# Fitting a minibinder to a GCN5-like N-acetyltransferase

A surface that mixes aromatic rings, glycines and charged groups poses a chemical problem: a binder must exclude water from the nonpolar parts while compensating any polar group it buries. The site considered here, on a GCN5-like N-acetyltransferase from Burkholderia, presents this mixture across several strands and the loops and helices around them.

Target sequence: MSESVQRIQIRQPSLHDLHGLLACRNTGLSPDSPDLMSEDAATRLLEEQALKTDADPGWRMFTICRDGHDDMIGEVGGFVHAGDTPVIDIGWWLAAPFRGNGYATEAARRLLVWCFDVRHASEVTAHCLAKNTASRKIAERLGMRESGRKPVGTDGAQEVAFVLSRDAWGRRNG

Starting design, a helical minibinder of 66 residues: MAENIKNKSFEELRRIAYELFSKAKEKGGYSKLSPDDKAVIRQLFEIMGTFISSVLEEIYNSDKRQ

Folding the sequences together gives this model.
Amino acid sequence: MSESVQRIQIRQPSLHDLHGLLACRNTGLSPDSPDLMSEDAATRLLEEQALKTDADPGWRMFTICRDGHDDMIGEVGGFVHAGDTPVIDIGWWLAAPFRGNGYATEAARRLLVWCFDVRHASEVTAHCLAKNTASRKIAERLGMRESGRKPVGTDGAQEVAFVLSRDAWGRRNG
Amino acid sequence: MAENIKNKSFEELRRIAYELFSKAKEKGGYSKLSPDDKAVIRQLFEIMGTFISSVLEEIYNSDKRQ
Repeated sequence: MSESVQRIQIRQPSLHDLHGLLACRNTGLSPDSPDLMSEDAATRLLEEQALKTDADPGWRMFTICRDGHDDMIGEVGGFVHAGDTPVIDIGWWLAAPFRGNGYATEAARRLLVWCFDVRHASEVTAHCLAKNTASRKIAERLGMRESGRKPVGTDGAQEVAFVLSRDAWGRRNG
Repeated sequence: MAENIKNKSFEELRRIAYELFSKAKEKGGYSKLSPDDKAVIRQLFEIMGTFISSVLEEIYNSDKRQ
């Protein structure tokens, strides 16, 4: 058996990620699109996230990089609700060229280690549109269970919620 | 009054993103949204990009479904 699959890591973002963040967030947009994320907006986000600690509630973002590469290929993150054993609502995103390689699942699994082992989460949740088959499969590969659906907007679209308890995480890794 | 989206809870911000996605579909794509709606989408992207990035990507891609 040989190790041939590329590995990824997640790390706290810093201002060194400025161009990587812009490239990831602006992928697929024309260079003159009014929807491009500005350098000022990206700088503000990175400055905020670089100051976060493992004691802070609220939004936490991590950069996804491939092992041996400094380039940002995506992001994972979570919203940490207040409390000693918080609920954490997580998400993941890869730039399109890096999809289909298992990177999002691996990055999200590393985020779960942070959620349960560092933040002592009682429960982790994730949400996506029901039609987002890729994200639903990632949630399932992470061992999350569908916990409900809610209509969103007026056109019949649905949000699917997923949950993973600390107990289930412990059994899966035990 | 698009100024205080940052004070909303994370659940409220996610619902706003989903509602904008639904509105974009109804109007025939992202390009058909009002400037005010597009400004809200940009604010969401700046505040919570990772968390709702898949929804934002669906909104931006909604023009391609024409």

All structures and effects on binding are computed from a model of the interface, not measured. Each mutant makes one substitution in the binder and is compared with the working design, the best sequence up to that point.

## Helix 2 and the charged strand residues

The first mutant has alanine in place of Arg14, which forms salt bridges with target Asp89 and Glu159 and rests against target His127. Predicted affinity falls sharply. The model cannot place this binder with confidence, which suggests that a polar side chain reaching this patch helps to position helix 2.

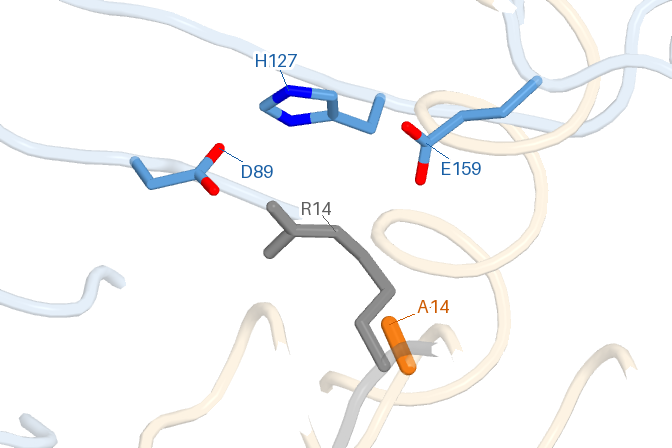
Alanine (orange) in place of Arg14 (gray), laid onto the earlier pose, with target Asp89, His127 and Glu159 (blue). Here and below, any dashes link polar atoms that lie close in one sampled model; some don't hold up in repeat predictions, and the text doesn't count them.

Lysine in place of Arg15 changes a residue lying near the like charge of target Lys150. The binder is predicted to be about equally potent, so arginine stays. The lysine finds no lasting partner, and the small contact shifts elsewhere apparently amount to little.

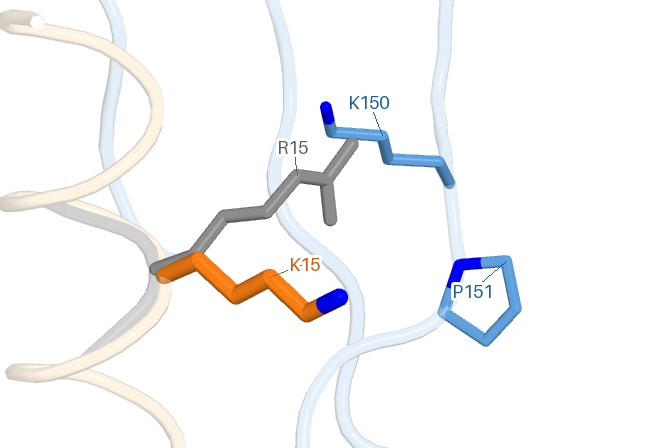
Lysine in place of Arg15, with target Lys150 and Pro151.

## The central strands and their rim

Alanine in place of Thr50 removes a side chain that contacts target Trp59, Glu75 and Val76 and hydrogen-bonds to that glutamate. Carrying it, the binder is expected to attach more firmly, and this mutant becomes the working design. Ala50 lies against target Glu75, Val76 and Trp92, while binder Met48 gains contact with target Trp59. A closer fit of the smaller residue probably outweighs the lost hydrogen bond.

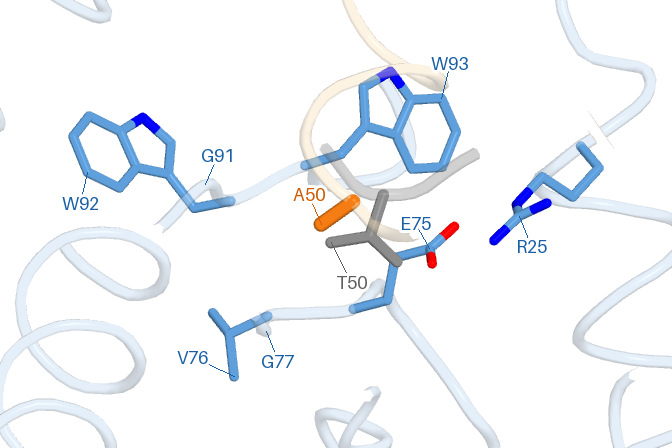
Alanine in place of Thr50, with target Glu75, Val76, Trp92 and their neighbors.

Phenylalanine in place of Ile47 enlarges a residue that leans on target Trp59. Once it is introduced, the modelled interaction weakens. The ring only grazes the tryptophan, and binder Phe10 and Met48 lose their contacts with it, so the added bulk seems to disturb a shared hydrophobic cluster.

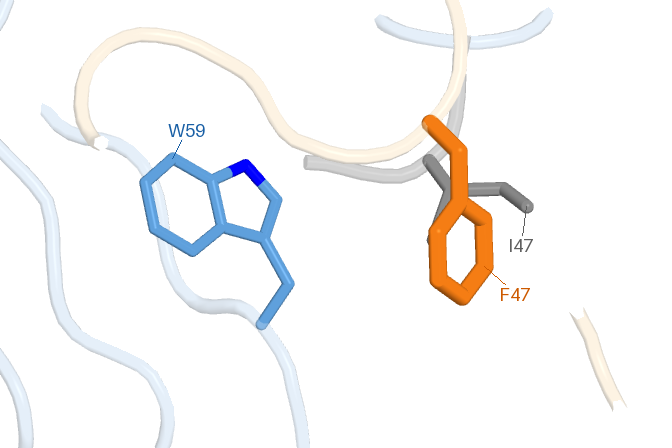
Phenylalanine in place of Ile47, with target Trp59.

Lysine in place of Glu57 reverses the charge of a residue that hydrogen-bonds to target Trp93 and pairs with target Arg99. The prediction is that binding weakens. Lys57 turns to target Leu29 and the backbone of target Thr27, probably poor compensation for a salt bridge.

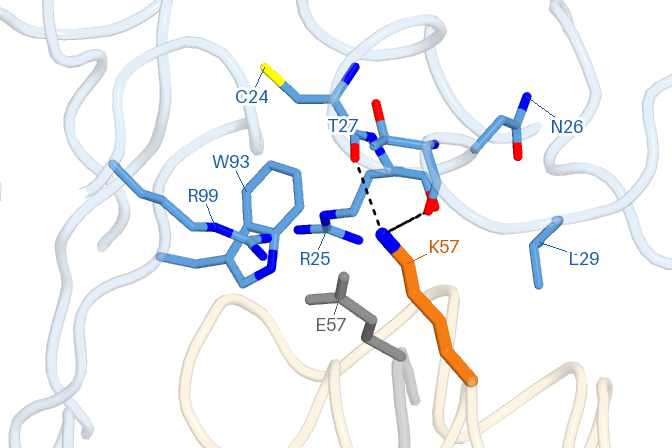
Lysine in place of Glu57, with target residues including Thr27, Leu29, Trp93 and Arg99.

Glutamate in place of Leu13 alters a residue in only light contact with target Trp59. Computed affinity falls. The glutamate holds no steady contact, and binder Met48 again parts from the tryptophan. A carboxylate is costly to strip of water and likely suits this nonpolar neighborhood poorly.

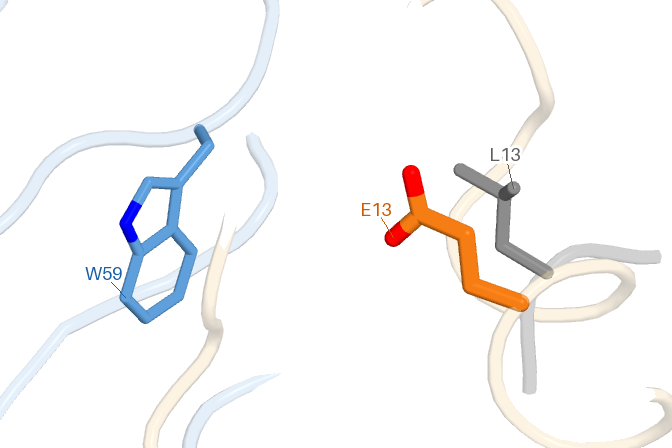
Glutamate in place of Leu13, with target Trp59.

Asparagine in place of Phe51 removes a ring that, in the working design, just brushes target Gly91 and His127. The model suggests a far less potent binder. No reliable placement emerges. Such light contacts do not explain so large an effect, though the ring may fill space that a small amide cannot.

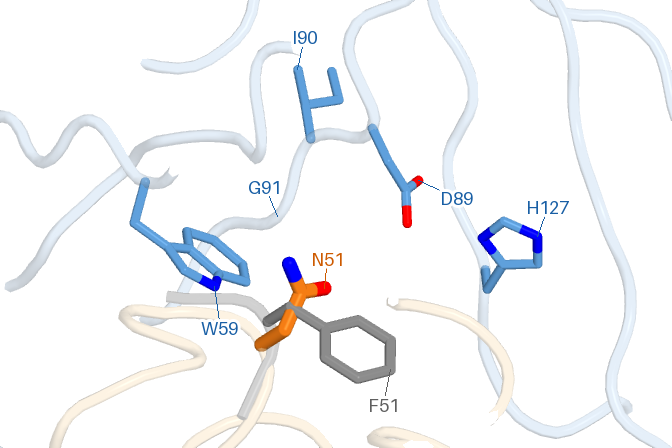
Asparagine in place of Phe51, with target Trp59, Asp89, Ile90, Gly91 and His127.

Tyrosine in place of Phe21 adds a hydroxyl to a ring resting on target Leu129. The binder is expected to attach about as firmly, and the substitution is not kept. Tyrosine makes the same contact, its hydroxyl apparently adding little.

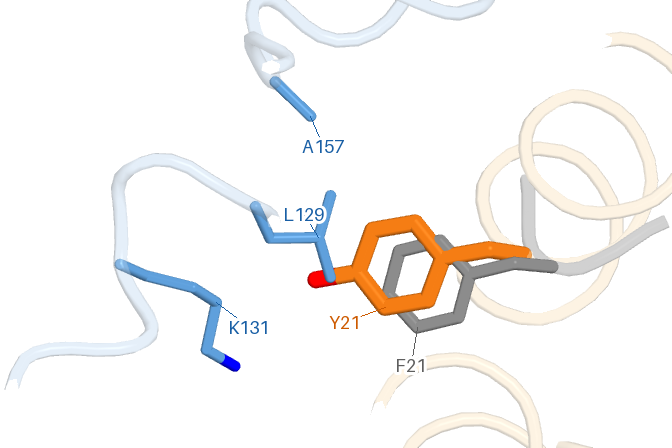
Tyrosine in place of Phe21, with target Leu129, Lys131 and Ala157.

Tyrosine in place of Phe51 makes the same addition to the ring near target Gly91 and His127. With this change, the computed interaction weakens. Tyr51 lies against target Trp59 with no hydrogen bond to the target. Taken with the asparagine mutant, this suggests that the position disfavors polar groups.

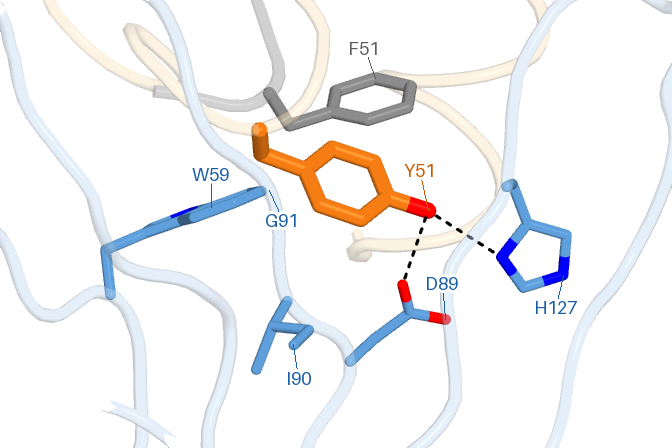
Tyrosine in place of Phe51, with target Trp59, Gly91, His127 and nearby strand residues.

Lysine in place of Ala50 puts a long, charged chain where a methyl group meets target Glu75, Val76 and Trp92. The expectation is weaker binding, so alanine stays. Instead of pairing with the glutamate, Lys50 contacts target Cys24, Arg25 and Trp93 and bonds to the backbone of target Thr27. It is probably too large for the space alanine occupies.

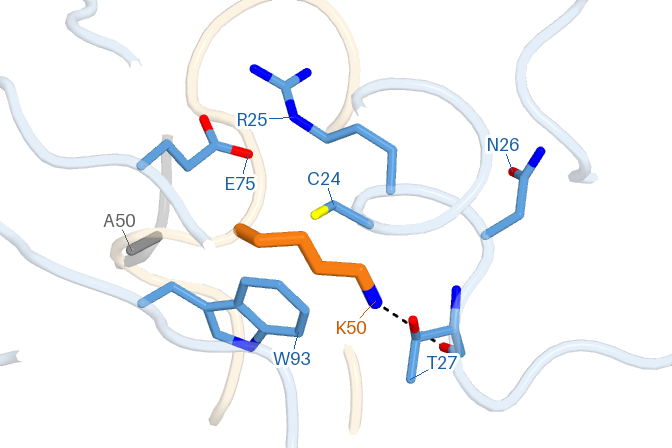
Lysine in place of Ala50, the old binder laid onto the new pose, with target residues including Cys24, Arg25, Thr27, Glu75 and Trp93.

## The flanking loops and adjoining strands

Arginine in place of Phe45 changes a residue that lies against target Arg25 and makes a backbone hydrogen bond to it. Predicted affinity rises, and the substitution joins Ala50 in the working design. Arg45 keeps both contacts, reaches target Met37 and hydrogen-bonds to the backbone of target Asp35. The likely advantage is that arginine offers both a long chain for packing and a tip that donates hydrogen bonds.

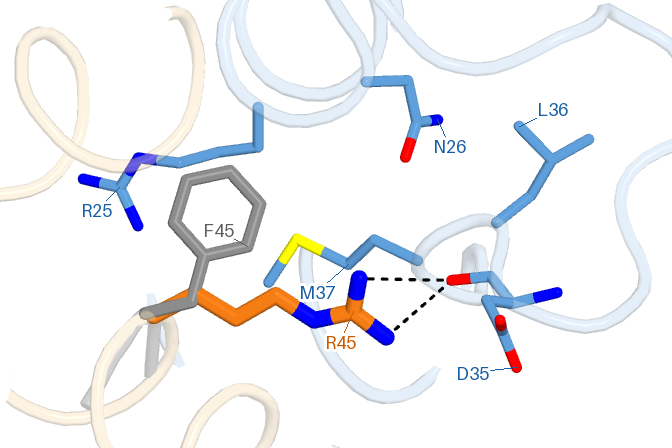
Arginine in place of Phe45, with target Arg25, Asn26, Asp35, Leu36 and Met37.

Asparagine in place of Tyr18 removes a ring that contacts target Leu129, Val152 and Glu159 and hydrogen-bonds to the last. Modelled potency is about equal, and tyrosine is retained. Asn18 preserves the valine contact and the hydrogen bond, which may be enough, although contacts also come and go elsewhere.

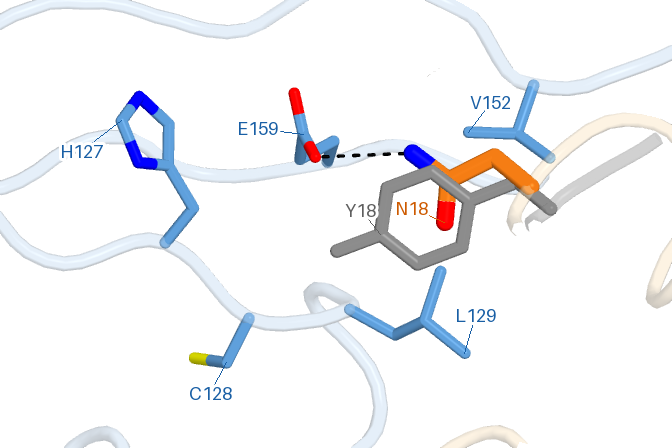
Asparagine in place of Tyr18, with target Leu129, Val152, Glu159 and their neighbors.

Tryptophan in place of Tyr30 enlarges a binder loop residue that touches target Leu29 and Asp35 and hydrogen-bonds to the aspartate. The binder is predicted to attach less firmly. Trp30 touches both residues but lacks the bond, and binder Ser22 loses its own to target Thr154. The tyrosine hydroxyl thus appears more useful than extra ring area.

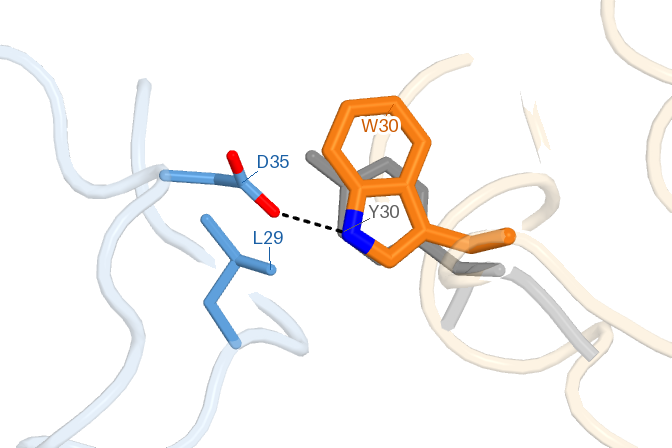
Tryptophan in place of Tyr30, with target Leu29 and Asp35.

Tyrosine in place of Arg15 changes a residue that now has no stable partner. The computed interaction persists essentially unaltered, and the working design stands. Tyr15 reaches target Val152, but as with lysine, the position seems peripheral.

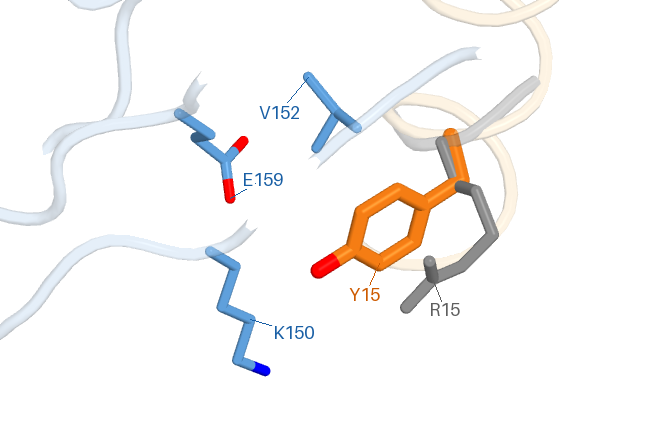
Tyrosine in place of Arg15, with target Lys150, Val152 and Glu159.

Arginine in place of Phe21 brings a charge where the ring meets target Leu129 and Lys131. The prediction is stronger binding, and Arg21 enters the working design. It keeps the leucine contact and forms a salt bridge with target Asp155. That pairing, unavailable to phenylalanine or tyrosine, plausibly outweighs both the nearby positive charge of target Lys131 and the loss of the bridge from binder Arg14 to target Asp89.

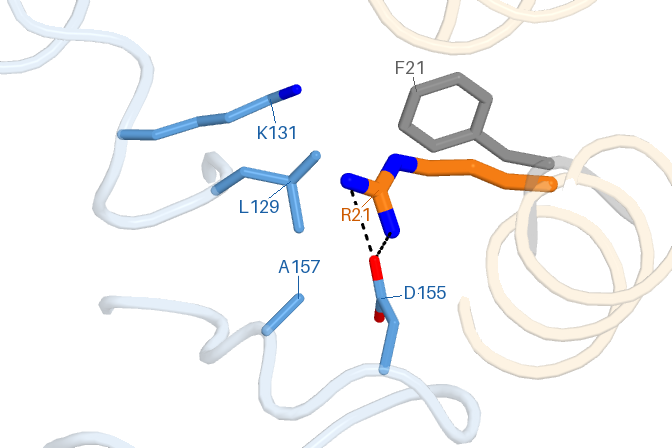
Arginine in place of Phe21, with target Leu129, Lys131, Asp155 and Ala157.

Asparagine in place of Arg14 shortens a residue that now bonds to target His127 and pairs with target Glu159, close to the like charge of target Lys150. Predicted affinity stays roughly level, and arginine remains. Asn14 still hydrogen-bonds to the glutamate, as an alanine side chain cannot. A polar link may therefore matter more than charge, though alanine was tested in an earlier design.

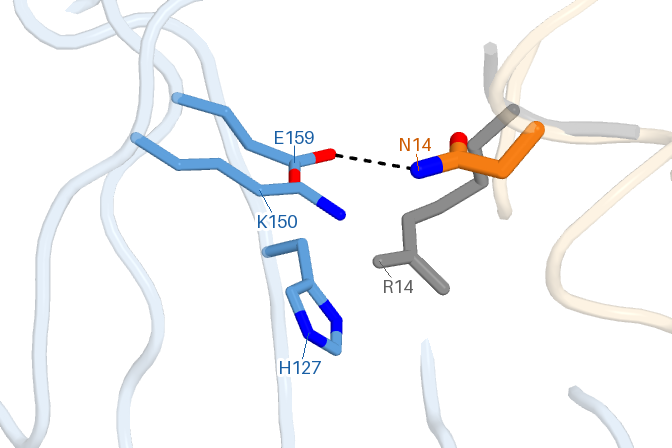
Asparagine in place of Arg14, with target His127, Lys150 and Glu159.

Leucine in place of Arg45 replaces a residue that contacts target Arg25 and Met37 and now bonds to target Asn26 as well as the Asp35 backbone. The model suggests a less potent binder. Of these partners, Leu45 keeps only Arg25, much as phenylalanine did, supporting the inference that arginine's polar tip supplies the benefit.

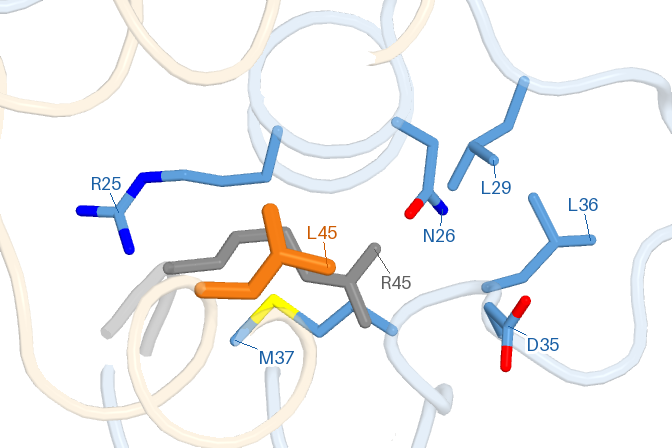
Leucine in place of Arg45, with target residues including Arg25, Asn26, Asp35 and Met37.

Histidine in place of Glu26 alters a hydrogen-bond partner of target Thr154. The binder is expected to attach with similar firmness, so glutamate stays. His26 makes no persistent contact. The original bond may be worth little because water competes for it.

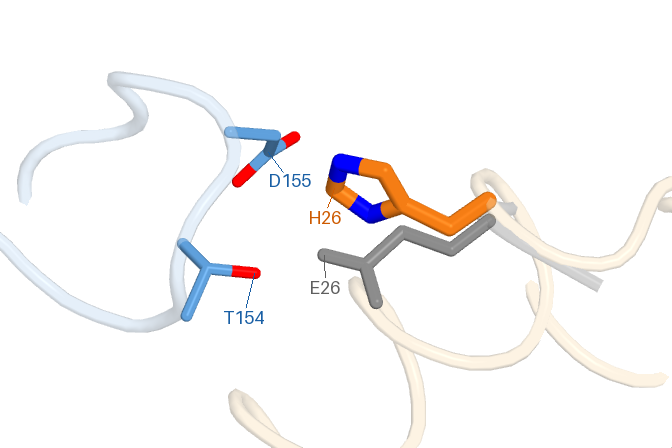
Histidine in place of Glu26, with target Thr154 and Asp155.

## The turn between helices 3 and 4

Aspartate in place of Gly49 adds a side chain where the binder skims target Arg25 and Glu75. Once it is introduced, the modelled interaction weakens greatly. The binder shifts, leaving Asp49 in faint contact with target Ile90, Gly91, Trp92 and His127 and separating binder Tyr18 from target Glu159. Crowding, repulsion from target Glu75 or strain in the turn could each contribute.

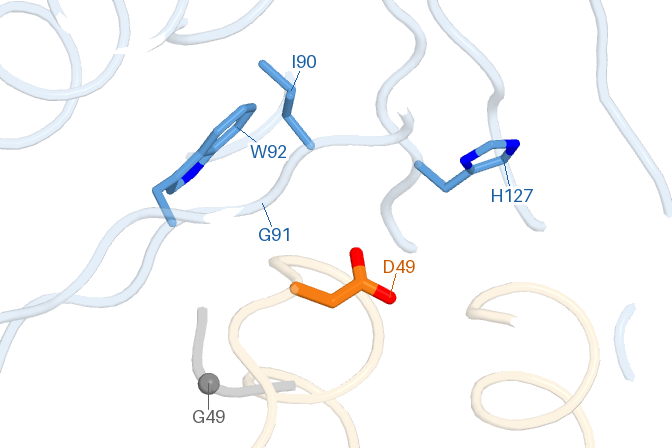
Aspartate in place of Gly49, the old binder laid onto the new pose, with target Ile90, Gly91, Trp92 and His127.

## The whole interface

The best design has alanine in place of Thr50 and arginine in place of both Phe45 and Phe21. It is predicted to bind far better than the start, and its interface is modelled with confidence.

Final sequence: MAENIKNKSFEELRRIAYELRSKAKEKGGYSKLSPDDKAVIRQLREIMGAFISSVLEEIYNSDKRQ

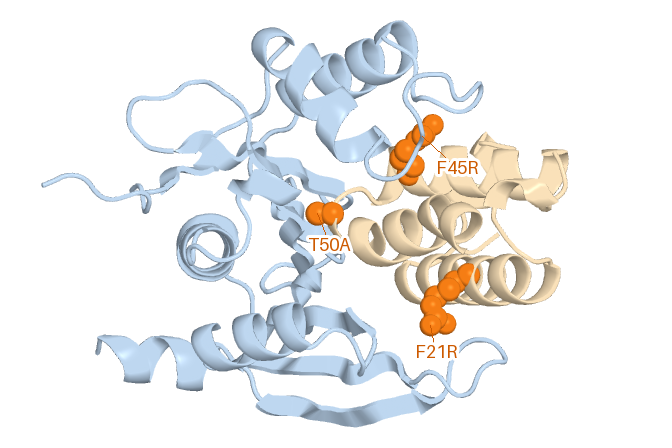
The final complex, with the target pale blue, the binder pale orange and the side chains that differ from the start as orange spheres.

The predictions favor a closely fitted, nonpolar center on the binder: isoleucine at 47 and leucine at 13 beside target Trp59, glycine at 49, a small residue at 50 and phenylalanine at 51 over the strands. Around it they favor side chains that reach specific polar partners: Arg21 for target Asp155, Arg45 and Tyr30 for the loop bearing target Asp35, Glu57 for target Arg99, and a hydrogen-bond donor at 14 for target Glu159. Binder positions 15, 18 and 26 tolerate the substitutions tried. The changes to avoid, by these predictions, are added bulk or polarity in the center, charge reversal at 57, and loss of side-chain hydrogen bonding at 14, 30 or 45.